Biochemist: The target is the HicB-like antitoxin of toxin-antitoxin system domain-containing protein, from Bacteria candidate phyla.

Target sequence: MSVAAILQYRVLVTKDPETGSVVAEVPALGIADQGADVQEALTNIKTMVAFHVECLQEEGEPVPPGEEGEEGFYVHVKLPAHAA

Starting minibinder: SLMAEAAKEFKKRYKQGKGTLGEKLVTLKILVMWVLAKDPGESEEEIAEKVEAARFFIKADEHLLEINKNNPFHALIHETHIKALKRFIERAQQ

This is the structural model for those sequences.
């Protein structure tokens, strides 16, 4: 049985003054998403992170290491065991 | 499904040039999340509907990326959507 790991990545949360939406960016993965408020943006970016990481594993690409020791928002993702 | 009908309506309205930029961004976000959501009970027909919708959503995101290329927050969001949607289609066809 493969061991699942939990990774976390820093999320930068910003409000876009032109649209009023909240933008969530994960620089370690080079992805971003948005929501109408902070909670929605964090929910959406969590989904994107999970999908992105899953795809990296399926493609055989390295998953960036988790981040530690910073204040702010973080998204936690369970790194799925890749079954053969 | 209700989301598949919403996707068809979004496509129709988008092609007609209807809706503000903000409305397009919000609606597209909701629909992209629907496409990417894991639903273990999905039939092949439901997955095919998502693939068809995803193909249009990629075109919409590419268009919005061109319009918003000078807004770095939205450019990255559109690029993120495009990459995720392309990966979804690839996985669905395997």
């Amino acid at each position: 049985m493969s061991v699942a790991a939990i990774l976390q990545y820093r999320v930068l949360v910003t409000k876009d003054p032109e649209t009023g939406s909240v933008v969530a960016e994960v620089p370690a993965l080079g992805i971003a998403d948005q929501g109408a408020d902070v909670q929605e943006a964090l929910t959406n970016i969590k989904t994107m992170v999970a999908f992105h990481v899953e795809c990296l594993q399926e493609e055989g690409e390295p998953v960036p290491p988790g981040e530690e020791g910073e204040e702010g928002f973080y998204v936690h993702v369970k790194l799925p065991a890749h079954a053969a | 499904s209700l989301m598949a009908e919403a996707a068809k309506e979004f496509k129709k309205r988008y092609k007609q040039g209807k809706g503000t930029l903000g409305e397009k961004l919000v609606t597209l976000k909701i629909l992209v999340m629907w496409v990417l959501a894991k639903d273990p009970g999905e039939s092949e027909e439901e997955i095919a509907e998502k693939v068809e919708a995803a193909r249009f959503f990629i075109k919409a995101d590419e268009h919005l990326l061109e319009i918003n290329k000078n807004n770095p927050f939205h450019a990255l969001i559109h690029e993120t959507h495009i990459k995720a949607l392309k990966r979804f289609i690839e996985r669905a066809q395997q």

Structural biologist: All the structures and binding changes here are computed predictions, unconfirmed by measurement.

Biochemist: How does Ala84Ile in the binder change affinity for the target?

Structural biologist: The prediction leaves it about unchanged. On helix 4, alanine touches target Phe51, and isoleucine also reaches Met48 and His52. However, binder Thr80 and Arg87 lose contacts with those same two residues, so the extra bulk may simply trade one interaction for another. The start remains the working design.

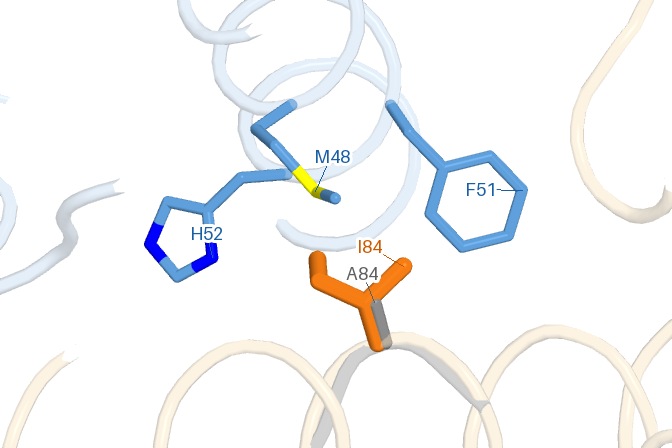
Ala84Ile beside target Met48, Phe51 and His52, with the old side chain gray, the new one orange and target residues blue. Throughout, dashed lines are the polar contacts of just the one model drawn; the text follows the consensus of the predictions, so the two can differ.

Biochemist: What would you expect from Lys38Glu with His74Ile?

Structural biologist: Expect much weaker binding, with no reliable placement of the binder. Its loop residue Lys38 normally forms a salt bridge with target Glu54, while His74 on helix 4 hydrogen-bonds to target Asp16 and touches Thr19. Glutamate would face a like charge, and isoleucine's side chain cannot hydrogen-bond, so either could be responsible.

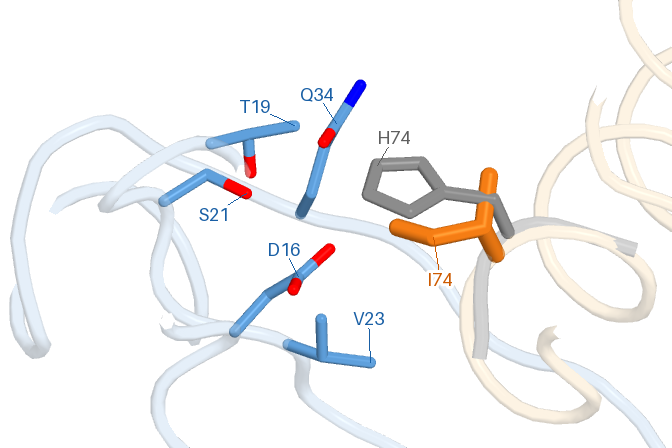
His74Ile overlaid on the earlier pose, near target Asp16, Thr19 and Ser21.

Biochemist: Is Phe73Glu a gain or a loss for binding?

Structural biologist: A large predicted loss, without a dependable pose. The binder's phenylalanine, on helix 4, rests against target Thr14 and Val23. Glutamate probably gives up that packing while bringing negative charge near target Asp16.

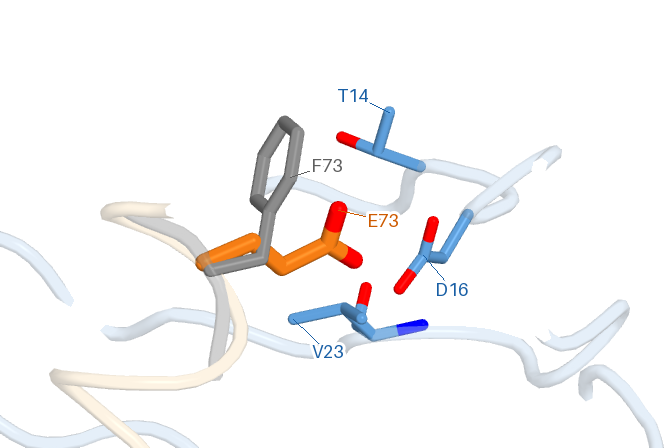
Phe73Glu overlaid on the earlier pose, near target Thr14, Asp16 and Val23.

Biochemist: How does Phe73Arg change affinity?

Structural biologist: It raises predicted affinity and enters the working design. Arginine still lies against target Val23 and hydrogen-bonds to Thr14, though binder Thr80 loses its packing against target Ala32. Arginine's long chain may stand in for the ring, and its positive charge plausibly suits this acidic neighborhood better than glutamate does.

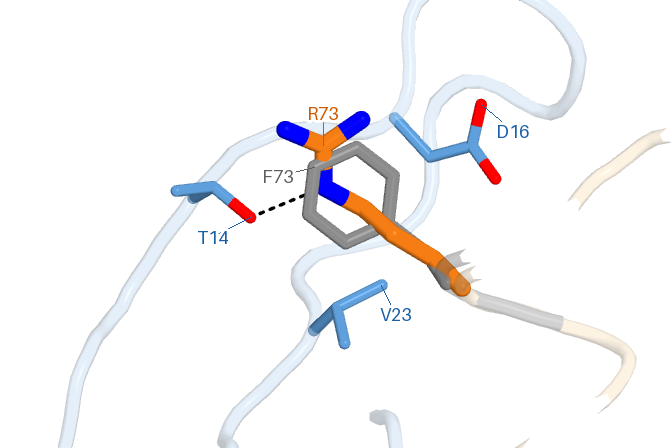
Phe73Arg beside target Thr14, Asp16 and Val23.

Biochemist: What should I expect from Leu36Phe with Leu76Asp?

Structural biologist: Expect far weaker binding, and no convincing complex. Binder Leu36, on helix 2, contacts target Met48 and Phe51, while binder Leu76, on helix 4, covers target Glu25, Ile31 and Ala32. Phenylalanine may crowd the first patch, and aspartate would put charge beside an acid and two nonpolar side chains in the second.

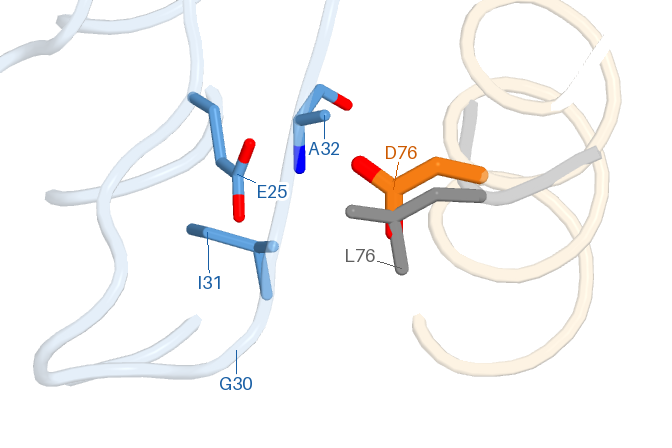
Leu76Asp overlaid on the earlier pose, near target Glu25, Ile31 and Ala32.

Biochemist: Is the variant with Leu36Trp and Arg91His a gain or a loss?

Structural biologist: A heavy loss in the prediction, which leaves the pose uncertain. Arg91, on binder helix 4, forms salt bridges with target Glu54 and Glu58 that a shorter, mostly neutral histidine is unlikely to keep. Tryptophan may also be too large for leucine's place against target Met48 and Phe51.

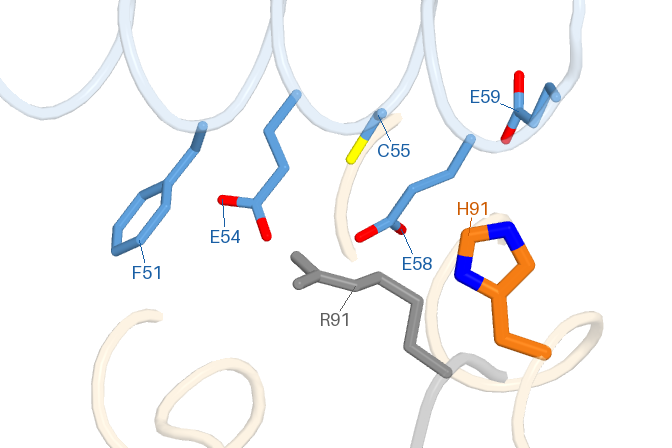
Arg91His with target Phe51, Glu54 and Glu58.

Biochemist: How do Leu25Asn and Asn68Leu together change affinity?

Structural biologist: They are predicted to raise it, and both are kept. On binder helix 3, Asn68 has no stable partner, whereas leucine leans on target Glu18. Binder position 25, on helix 2, only grazes target Gln34 either way. The added packing may help, but contacts also shift elsewhere, and neither mutation can take sole credit.

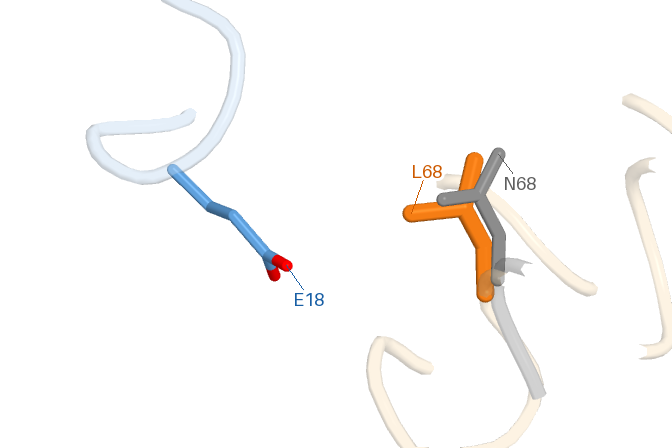
Asn68Leu beside target Glu18.

Biochemist: What would you expect with Ile77Met and Thr80Tyr?

Structural biologist: Expect much weaker binding, with no trustworthy placement. Both sit on binder helix 4. Ile77 nestles against target Val23, Ala32, Asp33 and Gln34. Binder Thr80 touches target Ile31, Ala32 and Met48 and hydrogen-bonds to the Ala32 backbone. So close an approach probably leaves little room for longer side chains.

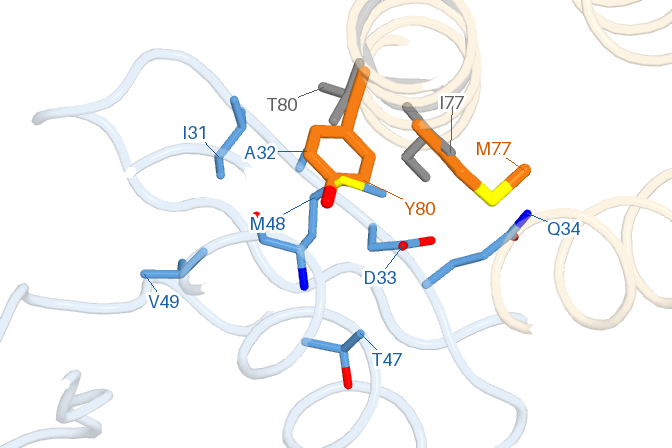
Thr80Tyr and Ile77Met overlaid on the earlier pose, near target Ile31, Ala32, Asp33 and Met48.

Biochemist: Do you see Leu68Asn with Ile77Leu as a gain or a loss?

Structural biologist: A large computed loss. Restoring binder Asn68 removes the packing against target Glu18. Leucine at 77 keeps isoleucine's partners, yet binder Asn71 loses its hydrogen bond to target Asp16, and binder His74 lets go of target Thr19. Different branching might nudge the helix, but that cannot be separated from the reversion.

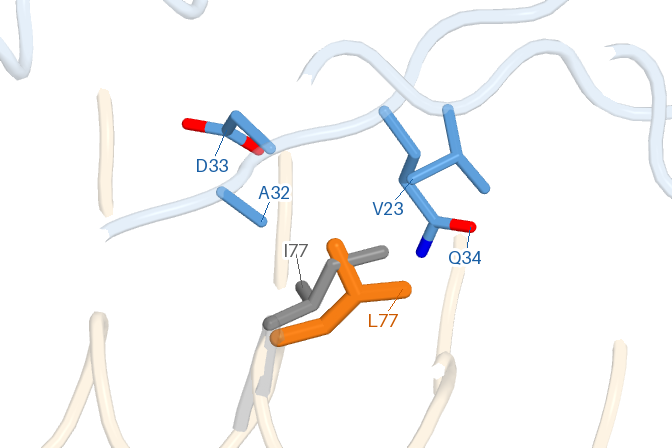
Ile77Leu against target Val23, Ala32, Asp33 and Gln34.

Biochemist: What do Leu76Lys and Ile77Val do to affinity?

Structural biologist: Modelled affinity stays about level, so the working design stands. Valine keeps all of isoleucine's partners. Lysine retains target Ala32 but gives up Glu25 and Ile31, and binder His74 loses some contacts too. Positive charge near target Glu25 might compensate, although no salt bridge appears.

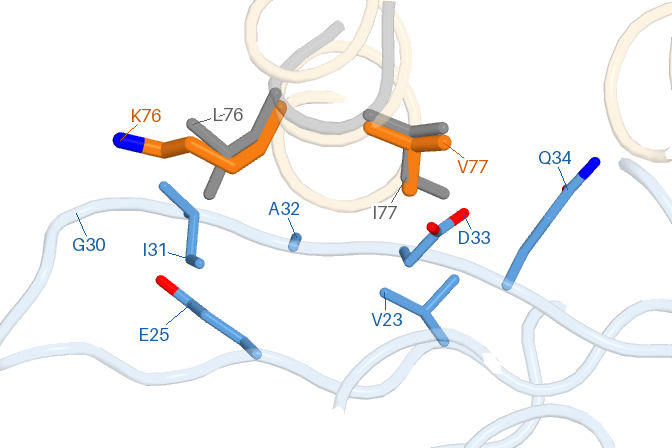
Ile77Val and Leu76Lys with target Val23, Glu25, Ile31 and Ala32.

Biochemist: What would you expect from Asn71Lys?

Structural biologist: Expect far weaker binding. This binder loop asparagine hydrogen-bonds to both Asp16 and Glu18 of the target. Lysine makes a salt bridge to Glu18 alone, and binder His74 loses hydrogen bonds to target Thr19 and Ser21. Complementary charge apparently cannot replace a short side chain that fits the polar network.

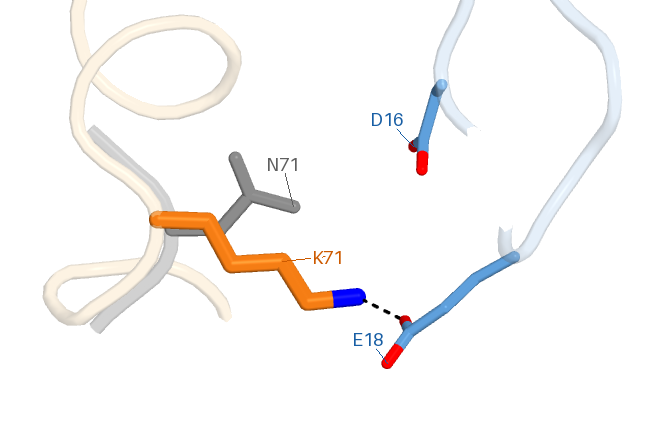
Asn71Lys beside target Asp16 and Glu18.

Biochemist: Is the variant with Ile77Phe and Arg87Leu a gain or a loss?

Structural biologist: A severe predicted loss, with no settled binding mode. Arg87, on binder helix 4, lies along target Phe51 and Cys55, hydrogen-bonds to His52 and pairs with Glu59. Leucine can make neither polar interaction, and phenylalanine may overfill isoleucine's place on the target's strands.

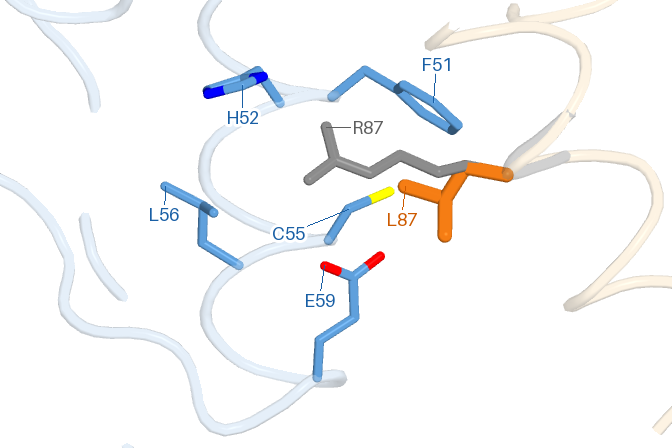
Arg87Leu overlaid on the earlier pose, near target Phe51, His52, Cys55 and Glu59.

Biochemist: How does Met33Ser with Ile77Val change affinity?

Structural biologist: Predicted affinity rises, and both join the working design. On binder helix 2, Met33 touches target Thr47, whereas serine just brushes Asn44. Valine preserves isoleucine's contacts. Meanwhile binder Leu21 reaches target Thr19, and binder Asn25 gains a backbone hydrogen bond with target Gln34. The smaller pair may let helix 2 settle more closely.

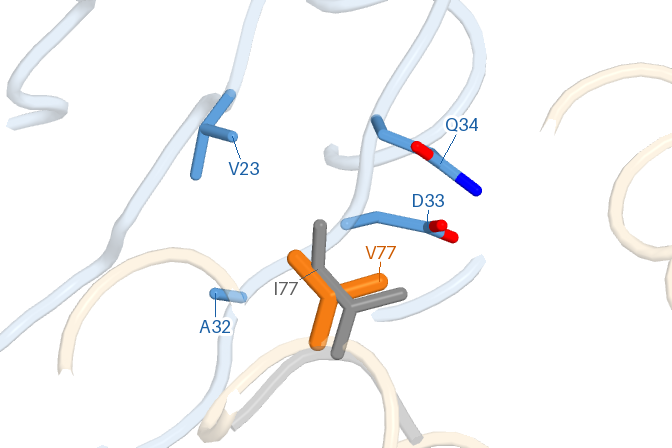
Ile77Val against target Val23, Ala32, Asp33 and Gln34.

Biochemist: What should I expect from Leu21Tyr with Leu76Tyr?

Structural biologist: Expect much weaker binding. Binder Tyr76 keeps leucine's partners and adds hydrogen bonds to the backbone of target Gly30 and Ile31. But on binder helix 2, Tyr21 scarcely reaches target Thr19, and binder Lys29 loses its packing and salt bridge with target Asp33. That helix may be displaced, though the contacts don't explain so large a drop.

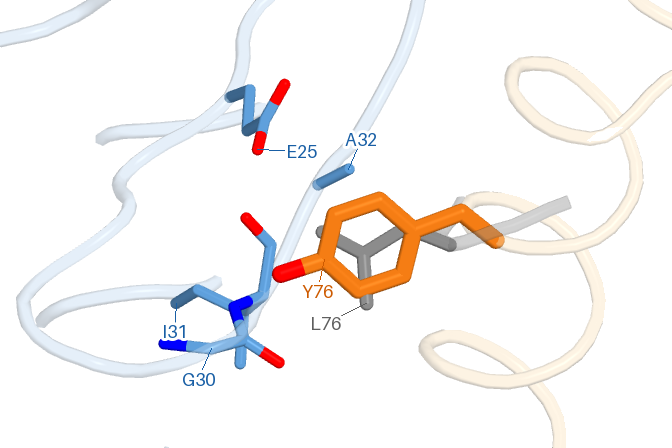
Leu76Tyr beside target Glu25, Gly30, Ile31 and Ala32.

Biochemist: Would Val77Asp with Arg91Ile be a gain or a loss?

Structural biologist: A steep predicted loss, and no credible pose emerges. Aspartate would bury a charge where valine meets target Val23 and Ala32, right beside the acidic Asp33. Isoleucine cannot keep arginine's salt bridges to target Glu54 and Glu58. Either could do the damage.

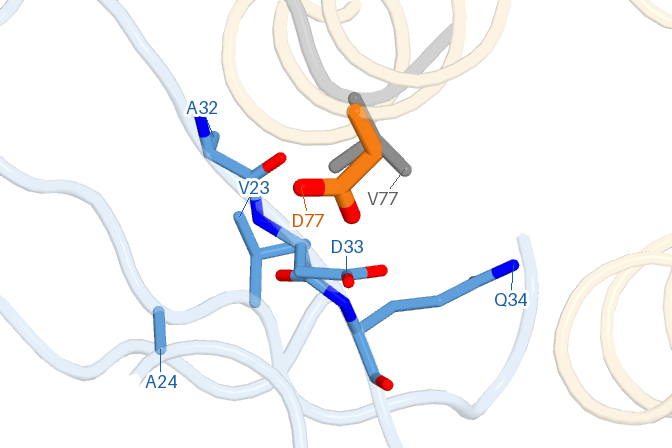
Val77Asp overlaid on the earlier pose, near target Val23, Ala32 and Asp33.

Biochemist: How does Lys38Met with Arg87Phe change affinity?

Structural biologist: Predicted affinity is about unchanged, and neither mutation is kept. Methionine drops the salt bridge to target Glu54. Phenylalanine forfeits the polar links to target His52 and Glu59 but lies against Phe51, Cys55 and Glu58. Aromatic packing may make up the difference.

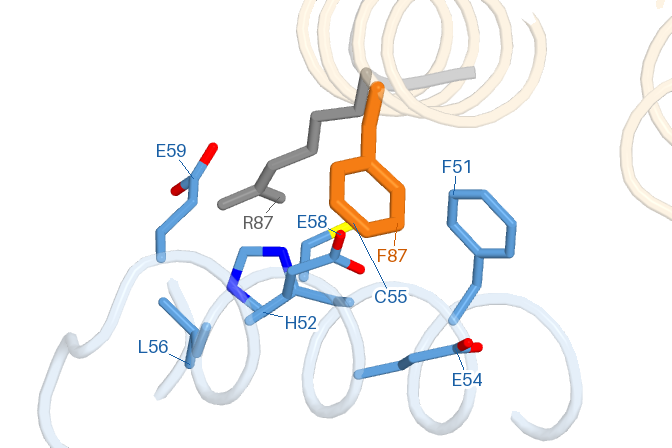
Arg87Phe beside target Phe51, His52, Cys55, Glu58 and Glu59.

Biochemist: What would you expect from Leu21Phe with Asn71Asp?

Structural biologist: Expect far weaker binding. Phenylalanine loses leucine's contact with target Thr19, and aspartate loses the hydrogen bonds to target Asp16 and Glu18. Binder Leu68 also comes away from that target loop. Aspartate lacks asparagine's donor group and probably repels both acids, though the ring may contribute too.

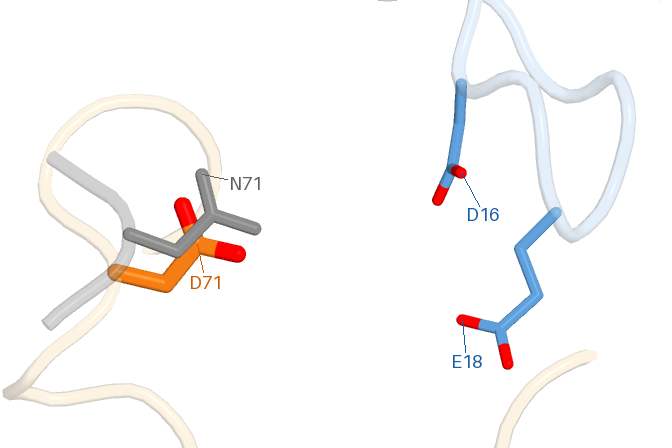
Asn71Asp beside target Asp16 and Glu18.

Biochemist: Is the Lys29Thr variant a gain or a loss?

Structural biologist: A predicted gain, and it is carried forward. On binder helix 2, threonine gives up lysine's salt bridge to target Asp33, keeps contact with Asn44 and hydrogen-bonds to Gln34. Binder Asn25, Val26 and Ile30 gain contacts with target Gln34, Ala36 and Glu40, respectively. Closer seating of this helix seems to outweigh the losses, which include binder His74's hydrogen bond to target Asp16.

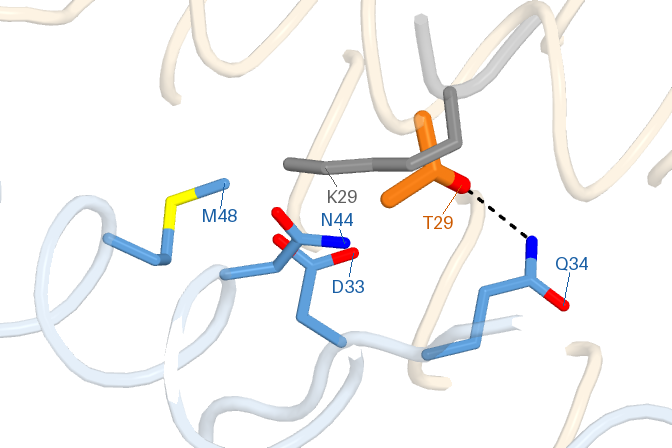
Lys29Thr with target Asp33, Gln34, Asn44 and Met48.

Biochemist: Which design ranks best overall?

Structural biologist: The one carrying Leu25Asn, Lys29Thr, Met33Ser, Asn68Leu, Phe73Arg and Ile77Val. It is predicted to bind far better than the start, with a confidently modelled interface.

Its sequence: SLMAEAAKEFKKRYKQGKGTLGEKNVTLTILVSWVLAKDPGESEEEIAEKVEAARFFIKADEHLLEILKNNPRHALVHETHIKALKRFIERAQQ

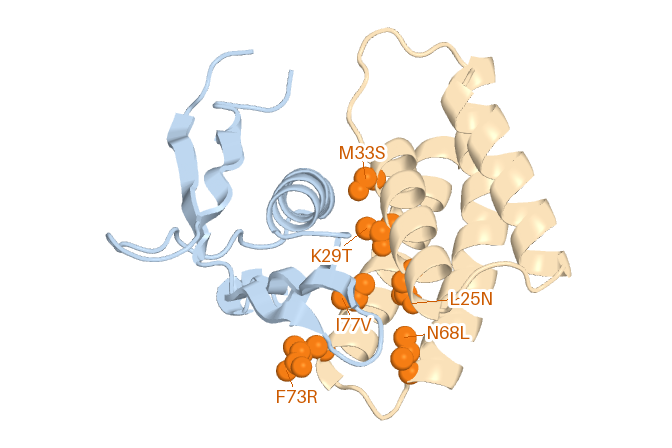
The whole final complex, with the target pale blue, the binder pale orange and side chains that differ from the start as orange spheres.

Biochemist: So what does this target want from a binder?

Structural biologist: The predictions favor helix 4 lying across the target's strands with modestly sized side chains: leucine at 76, a beta-branched valine or isoleucine at 77, and threonine at 80 bonding to the target backbone. Binder His81 hydrogen-bonds to target Asp33, while binder Leu36 and Ala84 cover target Met48 and Phe51.

Around the target's acidic Asp16 and Glu18, they favor a binder with hydrogen-bonding Asn71 and His74, supported by Leu68 and Arg73. At the other end, binder Lys38, Arg87 and Arg91 pair with the target's helical glutamates, although methionine at 38 with phenylalanine at 87 is tolerated. On helix 2, they favor leucine at 21 and small polar residues at 25, 29 and 33, the latter three facing target Gln34 and Asn44.

They disfavor binder variants with acids at 38, 71, 73, 76 or 77, lysine at 71, or aromatic rings at 21, 36, 76, 77 or 80. Of those warnings, only Phe73Glu and Asn71Lys rest on single mutations; the others come from pairs and are less certain.